Student: The target is an ATPase dynein-related AAA domain-containing protein from unclassified Caudoviricetes.

Target sequence: MKEKILIIGRPGTGKTDLANVLAELMNYNLVEEVPSAQWLFVNAKPRTVYVSNSITRAEATVYLKDFTVIAVSNL

Starting nanobody: QWQLVESGGGLVQAGGSLRLSCTASGFTLSGRISGWYRQTAGNEREWVAFIFSESDLLYADSVKGRFTISRDNAKNTVYLQMNSLKPEDTAVYYCATIIQRGILYRAYWGQGTPVTVSS

Folding the sequences together gives this model.
């Protein structure tokens, strides 16, 4: 099962609010403050929404190919 | 006025197909996250499918390989193609779209379209 979501973006862009909405809608777990893409590669669990201020889309493309990656900005 | 209107529900025999539509007015679906839910007679509401982008689609295990979510941005419509229907697919089907207001997000829901699959 590969149902894993990663929400990325700078602090203050609404990532946590989106994460809560998706976790509720999909009945997924929510894990915030993920330290790195490498950590997720090793530790990620299915049916979980992850939030990170520091992981980039490039890193997610390399390490996290089976994730749905959502980039949030307030620009 | 913002609206989401589902259509395409009805009565169909097991093994058959239906295509549900969810058309938005007052706002655009392009670039937003949309999904389909269903509520069965036991009042269990469960997610069915989500579209995050044209290449990022997620399905519940119970419908994988049978259902397909898609979006037509020109028609401002999200679809659910339901194939190989089973009696346990009988439910009211709801469409939802996630709306962003600044840093806040919320789900906006349609009124639902009933689907009955007879044996």
């Amino acid at each position: 099962m590969k149902e894993k979501i990663l929400i990325i973006g700078r602090p203050g862009t609404g990532k946590t609010d989106l994460a809560n909405v998706l976790a509720e809608l999909m009945n997924y777990n929510l894990v915030e403050e993920v330290p790195s893409a490498q950590w997720l590669f090793v530790n990620a669990k299915p049916r979980t929404v992850y939030v990170s201020n520091s992981i980039t889309r490039a890193e997610a493309t390399v390490y996290l190919k089976d994730f749905t990656v959502i980039a949030v900005s307030n620009l | 006025q913002w609206q989401l209107v589902e259509s395409g529900g009805g009565l169909v025999q097991a093994g058959g197909s239906l295509r549900l539509s969810c058309t938005a007015s007052g706002f655009t679906l392009s670039g937003r996250i949309s999904g389909w839910y269903r509520q069965t007679a036991g009042n269990e509401r469960e997610w069915v499918a989500f579209i995050f982008s044209e290449s990022d689609l997620l399905y519940a295990d119970s419908v994988k390989g049978r259902f397909t979510i898609s979006r037509d941005n020109a028609k401002n419509t999200v679809y659910l193609q339901m194939n190989s229907l089973k009696p346990e697919d009988t439910a009211v089907y709801y469409c939802a779209t996630i709306i962003q207001r600044g840093i806040l997000y919320r789900a906006y829901w349609g009124q639902g379209t009933p689907v009955t699959v007879s044996s």

Tutor: All structures and binding effects here are predictions from computer-modelled interfaces, not measurements.

Student: With each chain numbered sequentially, what does Y59S+I98F do to the binder?

Tutor: Tyr59 in CDR2 has no stable contact, while Ile98 in CDR3 rests on target Leu18, Val21, Leu22 and Leu25. The candidate is a much poorer predicted binder. Ser59 makes no contact, and Phe98 loses target Leu18. The ring may fit this patch badly, though the replacements are not separated.

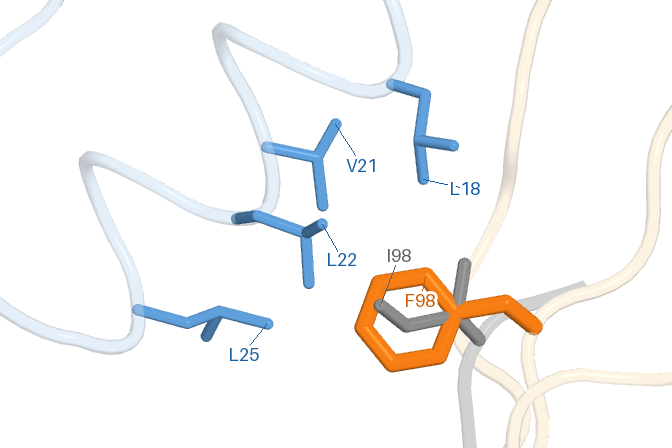
I98F beside target Leu18, Val21, Leu22 and Leu25, with the old side chain gray, the new one orange and target residues blue. Here and below, any dashes link polar atoms that lie close in one sampled model; the text follows the consensus of the predictions, so the two can differ.

Student: What about Q100R in CDR3?

Tutor: Gln100 only grazes target Thr13 and Ser73. The predicted effect is positive, and this becomes the parent for subsequent replacements. Arg100 hydrogen-bonds to the backbone of both residues and lies against target Leu75. Its length and hydrogen-bond donors probably let it engage carbonyls that glutamine cannot hold.

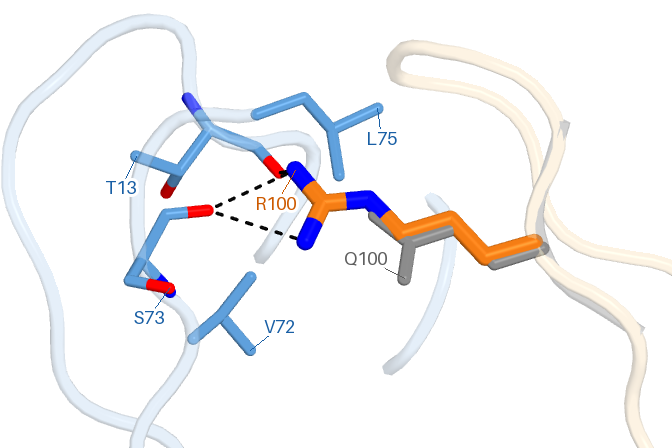
Q100R with target Thr13, Ser73 and Leu75.

Student: And I33S+F52W?

Tutor: Ile33 in CDR1 touches target Leu22, and Phe52 in CDR2 covers target Ile5, Leu22, Met26, Thr68 and Ile70. This is a poorer predicted binder than the parent. Ser33 loses contact, and Trp52 keeps only Ile70. Serine may be too small and polar for this hydrophobic surface, or tryptophan too bulky.

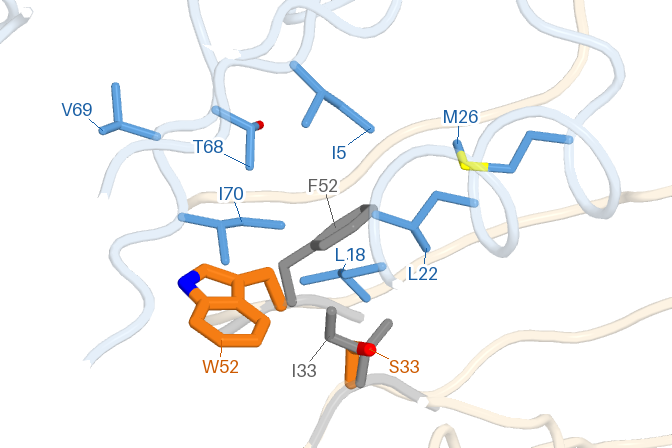
I33S+F52W with target Ile5, Leu22, Met26 and Ile70.

Student: How does I98Y+L104R fare?

Tutor: Ile98 sits on the target's leucine-rich helix, and Leu104 brushes target Asp17. The predicted effect is strongly negative. The complex cannot be modelled with confidence, so there are no contacts to explain why.

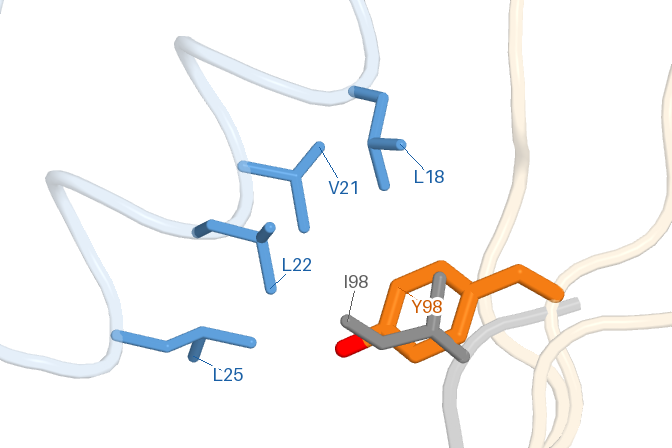
I98Y with target Leu18, Val21, Leu22 and Leu25.

Student: What does I103T do?

Tutor: Ile103 in CDR3 lies against target Gly14. Predicted binding is about the same, so the parent stays. Thr103 touches target Thr13 and Gly14, suggesting that a smaller, more polar residue serves equally well beside this loop.

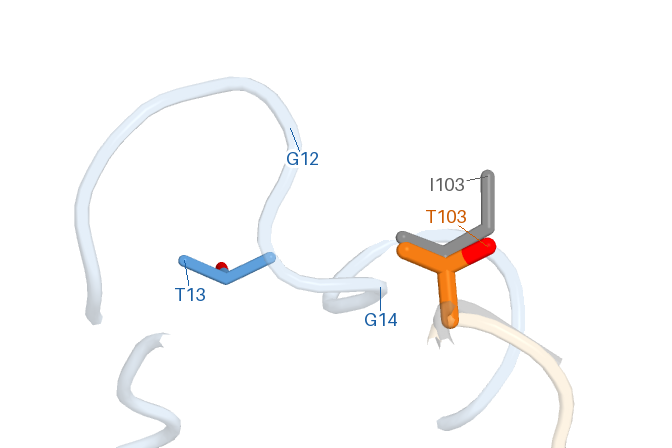
I103T with target Gly12, Thr13 and Gly14.

Student: And L57I+L58V in CDR2?

Tutor: Leu57 has no lasting contact, while Leu58 meets target Lys2, Ile5 and Met26. The predicted effect is roughly neutral, and neither replacement is kept. Ile57 skims Lys2, and Val58 retains only Met26. The contacts do not explain why the lost packing is tolerated.

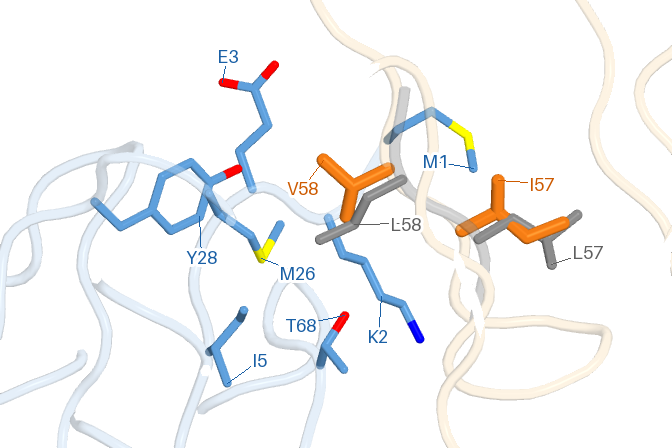
L57I+L58V with target Lys2, Ile5 and Met26.

Student: What happens with A107F?

Tutor: Ala107 in CDR3 touches target Leu25. The candidate is a far poorer predicted binder. Phe107 still touches Leu25, but binder Trp109 loses that contact, and binder Ile33 leaves target Leu22. The large ring probably crowds its neighbours out of position.

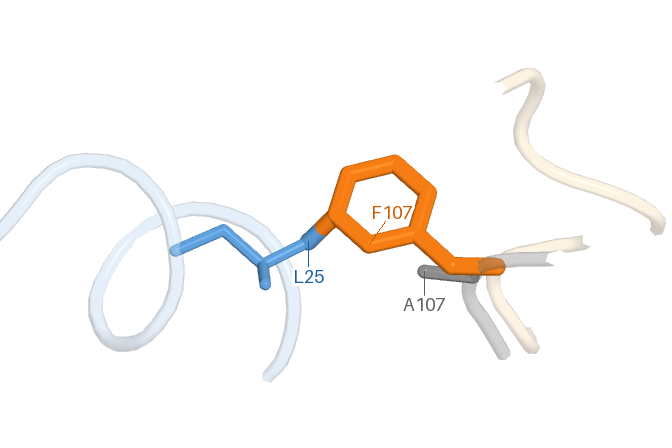
A107F with target Leu25.

Student: How about R100G+Y105S?

Tutor: Arg100 holds target Thr13, Ser73 and Leu75. Tyr105 lies across target Gly14, Asp17 and Leu18, with a backbone hydrogen bond to Asp17. The predicted effect is strongly negative. Gly100 makes no stable contact, and Ser105 only brushes target Asp17 and Val21. CDR3 appears to lose two footholds at once.

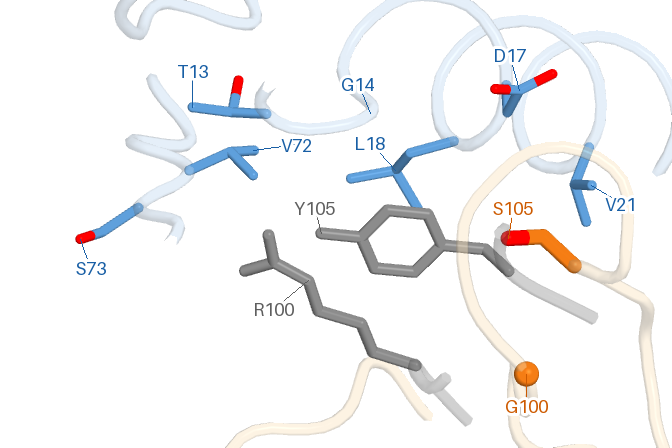
R100G+Y105S with target Thr13, Asp17, Leu18 and Ser73.

Student: What comes of I33W+R100T?

Tutor: Ile33 rests on target Leu22, and Arg100 bonds to target Thr13 and Ser73. This is a much poorer predicted binder. Thr100 loses contact, Trp33 meets target Thr68 and Ile70, and binder Phe52 leaves target Ile5 and Leu22. Both the missing hydrogen bonds and tryptophan intruding on Phe52's site could contribute.

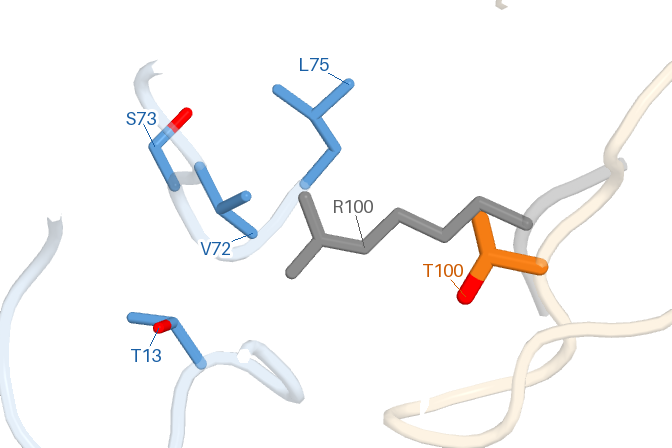
R100T with target Thr13, Ser73 and Leu75.

Student: And E54S+L58Q?

Tutor: Glu54 has no regular partner, and Leu58 touches target Lys2, Ile5 and Met26. The candidate is a better predicted binder and becomes the parent. Gln58 keeps those contacts, adds target Glu3, and hydrogen-bonds to target Tyr28, Thr68 and the Lys4 backbone. Binder Asp56 also gains a bond to Thr68. The amide seems to satisfy polar groups bordering the hydrophobic patch, although Ser54, which touches nothing, may contribute indirectly.

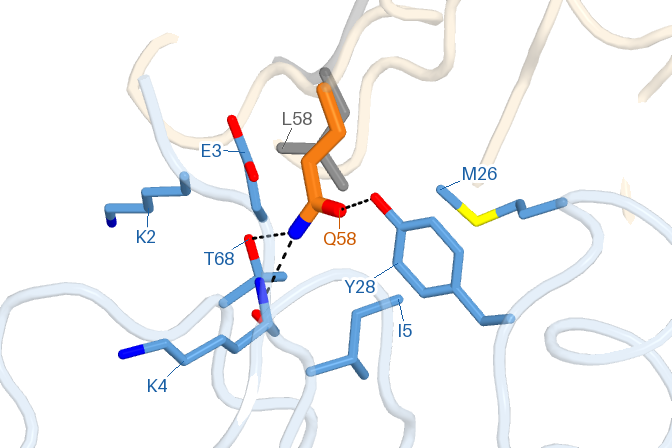
L58Q with target Lys4, Ile5, Tyr28 and Thr68.

Student: What does G31S+S55G do?

Tutor: Gly31 in CDR1 has no stable contact, and Ser55 in CDR2 grazes target Lys2. Predicted binding hardly changes, so the parent stays. Neither new residue engages the target, which fits peripheral positions.

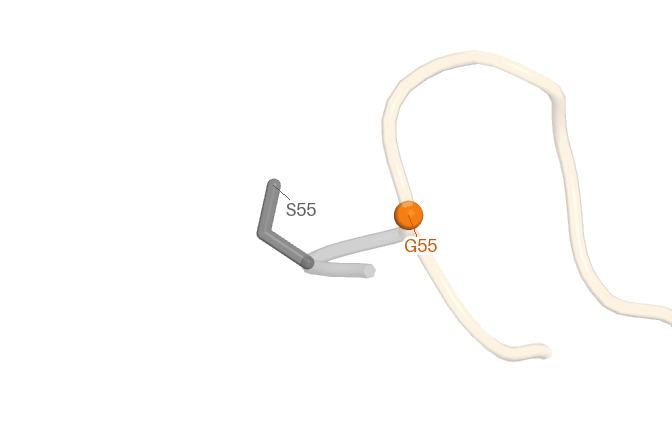
S55G, with the old binder overlaid on the new pose and no target residue near enough to draw.

Student: How does F52Y+R100D fare?

Tutor: Phe52 covers the patch around target Ile5, Leu22 and Ile70, while Arg100 bonds to the target backbone. The predicted effect is strongly negative. Tyr52 keeps only Ile70, and Asp100 loses contact. A hydroxyl may be costly to bury in that patch, and aspartate cannot donate hydrogen bonds to carbonyls.

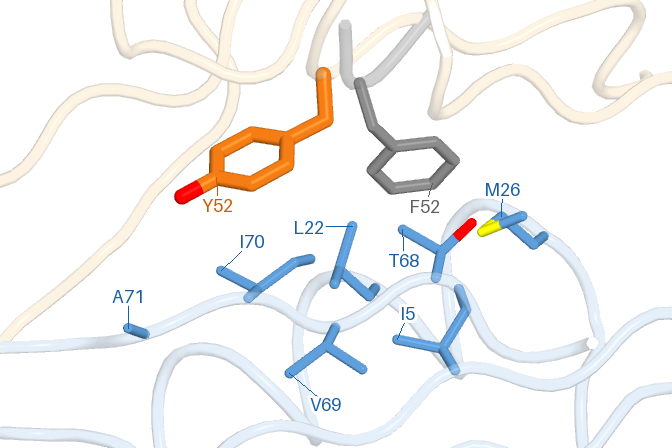
F52Y with target Ile5, Leu22, Met26 and Ile70.

Student: And R100Y alone?

Tutor: Arg100 links target Thr13 and Ser73 and leans on Leu75. The result is a poorer predicted binder. Tyr100 merely skims Thr13, and binder Ile103 comes off target Thr13 and Gly14. Size alone apparently cannot substitute for arginine's flexible reach and hydrogen bonds.

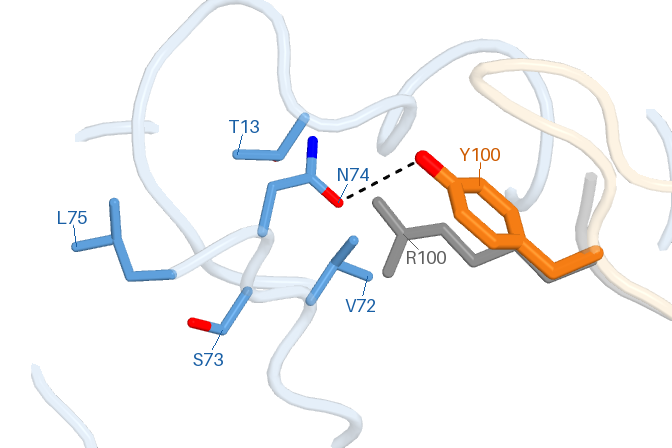
R100Y with target Thr13, Ser73 and Leu75.

Student: What about Y59R+Y105V?

Tutor: In this parent Tyr59 touches target Met1, and Tyr105 spans target Gly14, Asp17 and Leu18. The predicted effect is negative. Arg59 makes no lasting contact. Val105 meets target Asp17, Leu18 and Val21 but loses Gly14 and the backbone hydrogen bond. Losing either ring could account for the decline.

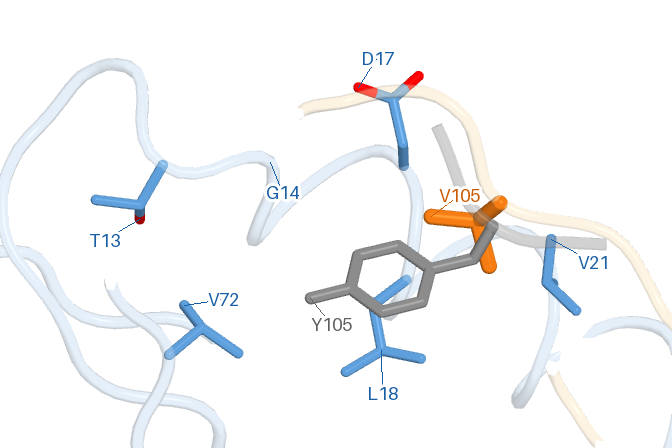
Y105V with target Gly14, Asp17, Leu18 and Val21.

Student: What happens with S55G+L57M?

Tutor: Ser55 and Leu57 both just brush target Lys2. This is a better predicted binder, and it becomes the parent. Gly55 has no contact and Met57 still only brushes Lys2, so the local contacts offer no explanation. Elsewhere, binder Phe50 takes over target Leu22 from binder Phe52 and Ile98, perhaps because the interface settles differently.

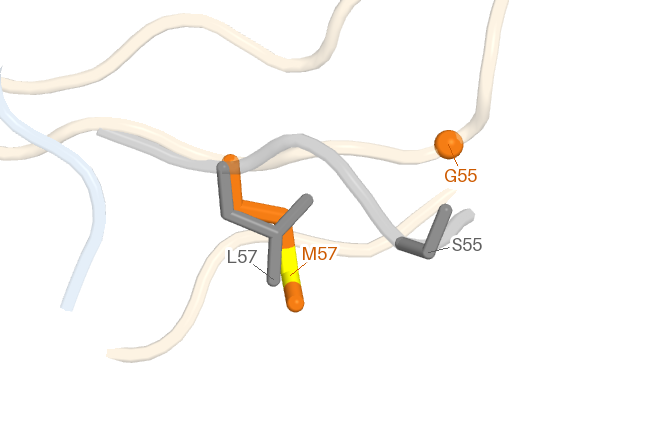
S55G+L57M, with no target residue close enough to draw.

Student: And D56Q+Y59M?

Tutor: Asp56 forms a salt bridge with target Lys2 and a hydrogen bond to target Thr68, while Tyr59 rests on target Met1. The predicted effect is strongly negative. Gln56 loses both polar links, bonding instead to the backbone of target Phe67, and Met59 only grazes target Arg47. Losing the charge pair is a plausible cause, but position 59 may matter too.

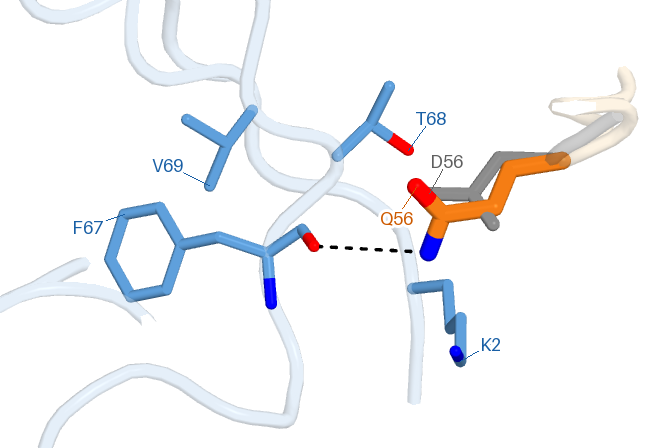
D56Q with target Lys2, Phe67 and Thr68.

Student: How about S53G+I103G?

Tutor: Ser53 has no stable contact, and Ile103 lies on target Thr13 and Gly14. The predicted effect is about neutral, and the parent is retained. Neither glycine engages the target, suggesting that packing from position 103 is dispensable.

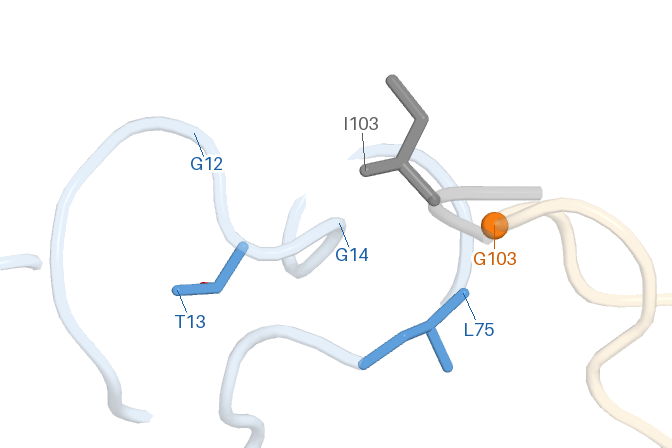
I103G with target Thr13 and Gly14.

Student: What does Q58N+I103S do?

Tutor: Gln58 bonds to target Lys4, Tyr28 and Thr68, and Ile103 touches target Thr13 and Gly14. The candidate is a far poorer predicted binder. Asn58 keeps target Met26 and Tyr28 and bonds to the Lys2 backbone, but loses Glu3, Lys4, Ile5 and Thr68. Ser103 skims target Gly14 and Asp17. Since position 103 tolerates other replacements, the shorter amide at 58 is the likelier cause. Valine is tolerated at 58 in an earlier parent, so misplaced polar groups may matter more than length itself.

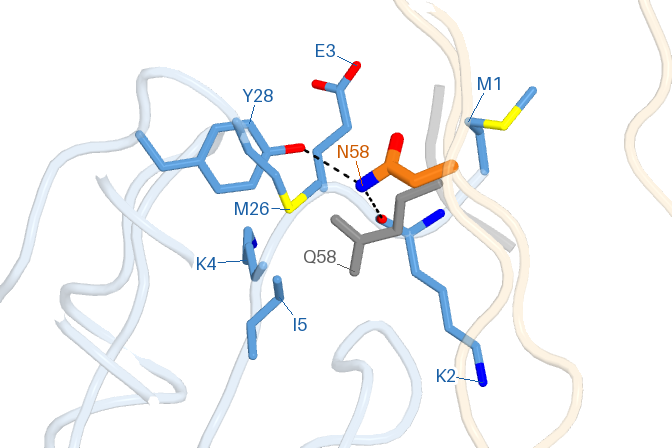
Q58N with target Lys2, Lys4, Met26 and Tyr28.

Student: Which design comes out best overall?

Tutor: The one carrying E54S+S55G+L57M+L58Q+Q100R, a far better predicted binder than the starting nanobody.

Its sequence: QWQLVESGGGLVQAGGSLRLSCTASGFTLSGRISGWYRQTAGNEREWVAFIFSSGDMQYADSVKGRFTISRDNAKNTVYLQMNSLKPEDTAVYYCATIIRRGILYRAYWGQGTPVTVSS

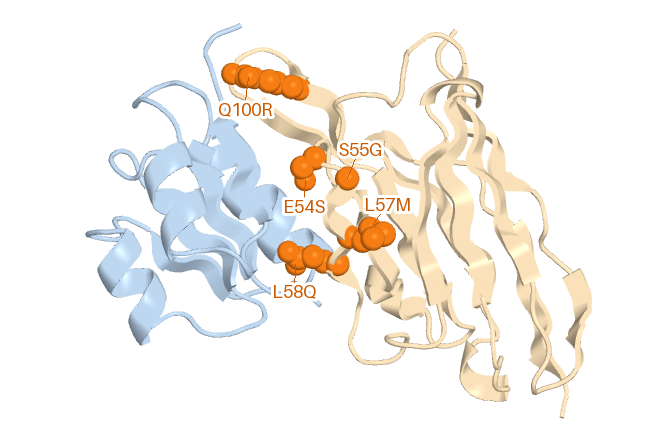
The whole final complex, with the target pale blue, the binder pale orange and side chains that differ from the start as orange spheres.

Student: What does this target want from a binder?

Tutor: The predictions favor a closely fitted hydrophobic centre with polar anchors on either side. Binder Ile33, Phe50 and Phe52, with framework Tyr37, Trp47 and Trp109, cover the surface formed by target Ile5, Leu22, Leu25, Met26 and Ile70. On one side, the binder benefits from glutamine at 58 for hydrogen bonds, and probably aspartate at 56 to pair with target Lys2. On the other, arginine at 100 reaches the target backbone, while tyrosine at 105 lies over target Asp17 and Leu18.

They disfavor replacing binder Arg100 or putting a large ring at 107. Paired replacements also warn, less conclusively, against aromatics at 98, tyrosine or tryptophan at 52, serine or tryptophan at 33, asparagine at 58, small residues at 105 and removing Tyr59. There appears to be more freedom at binder positions 31, 53 to 55, 57 and 103.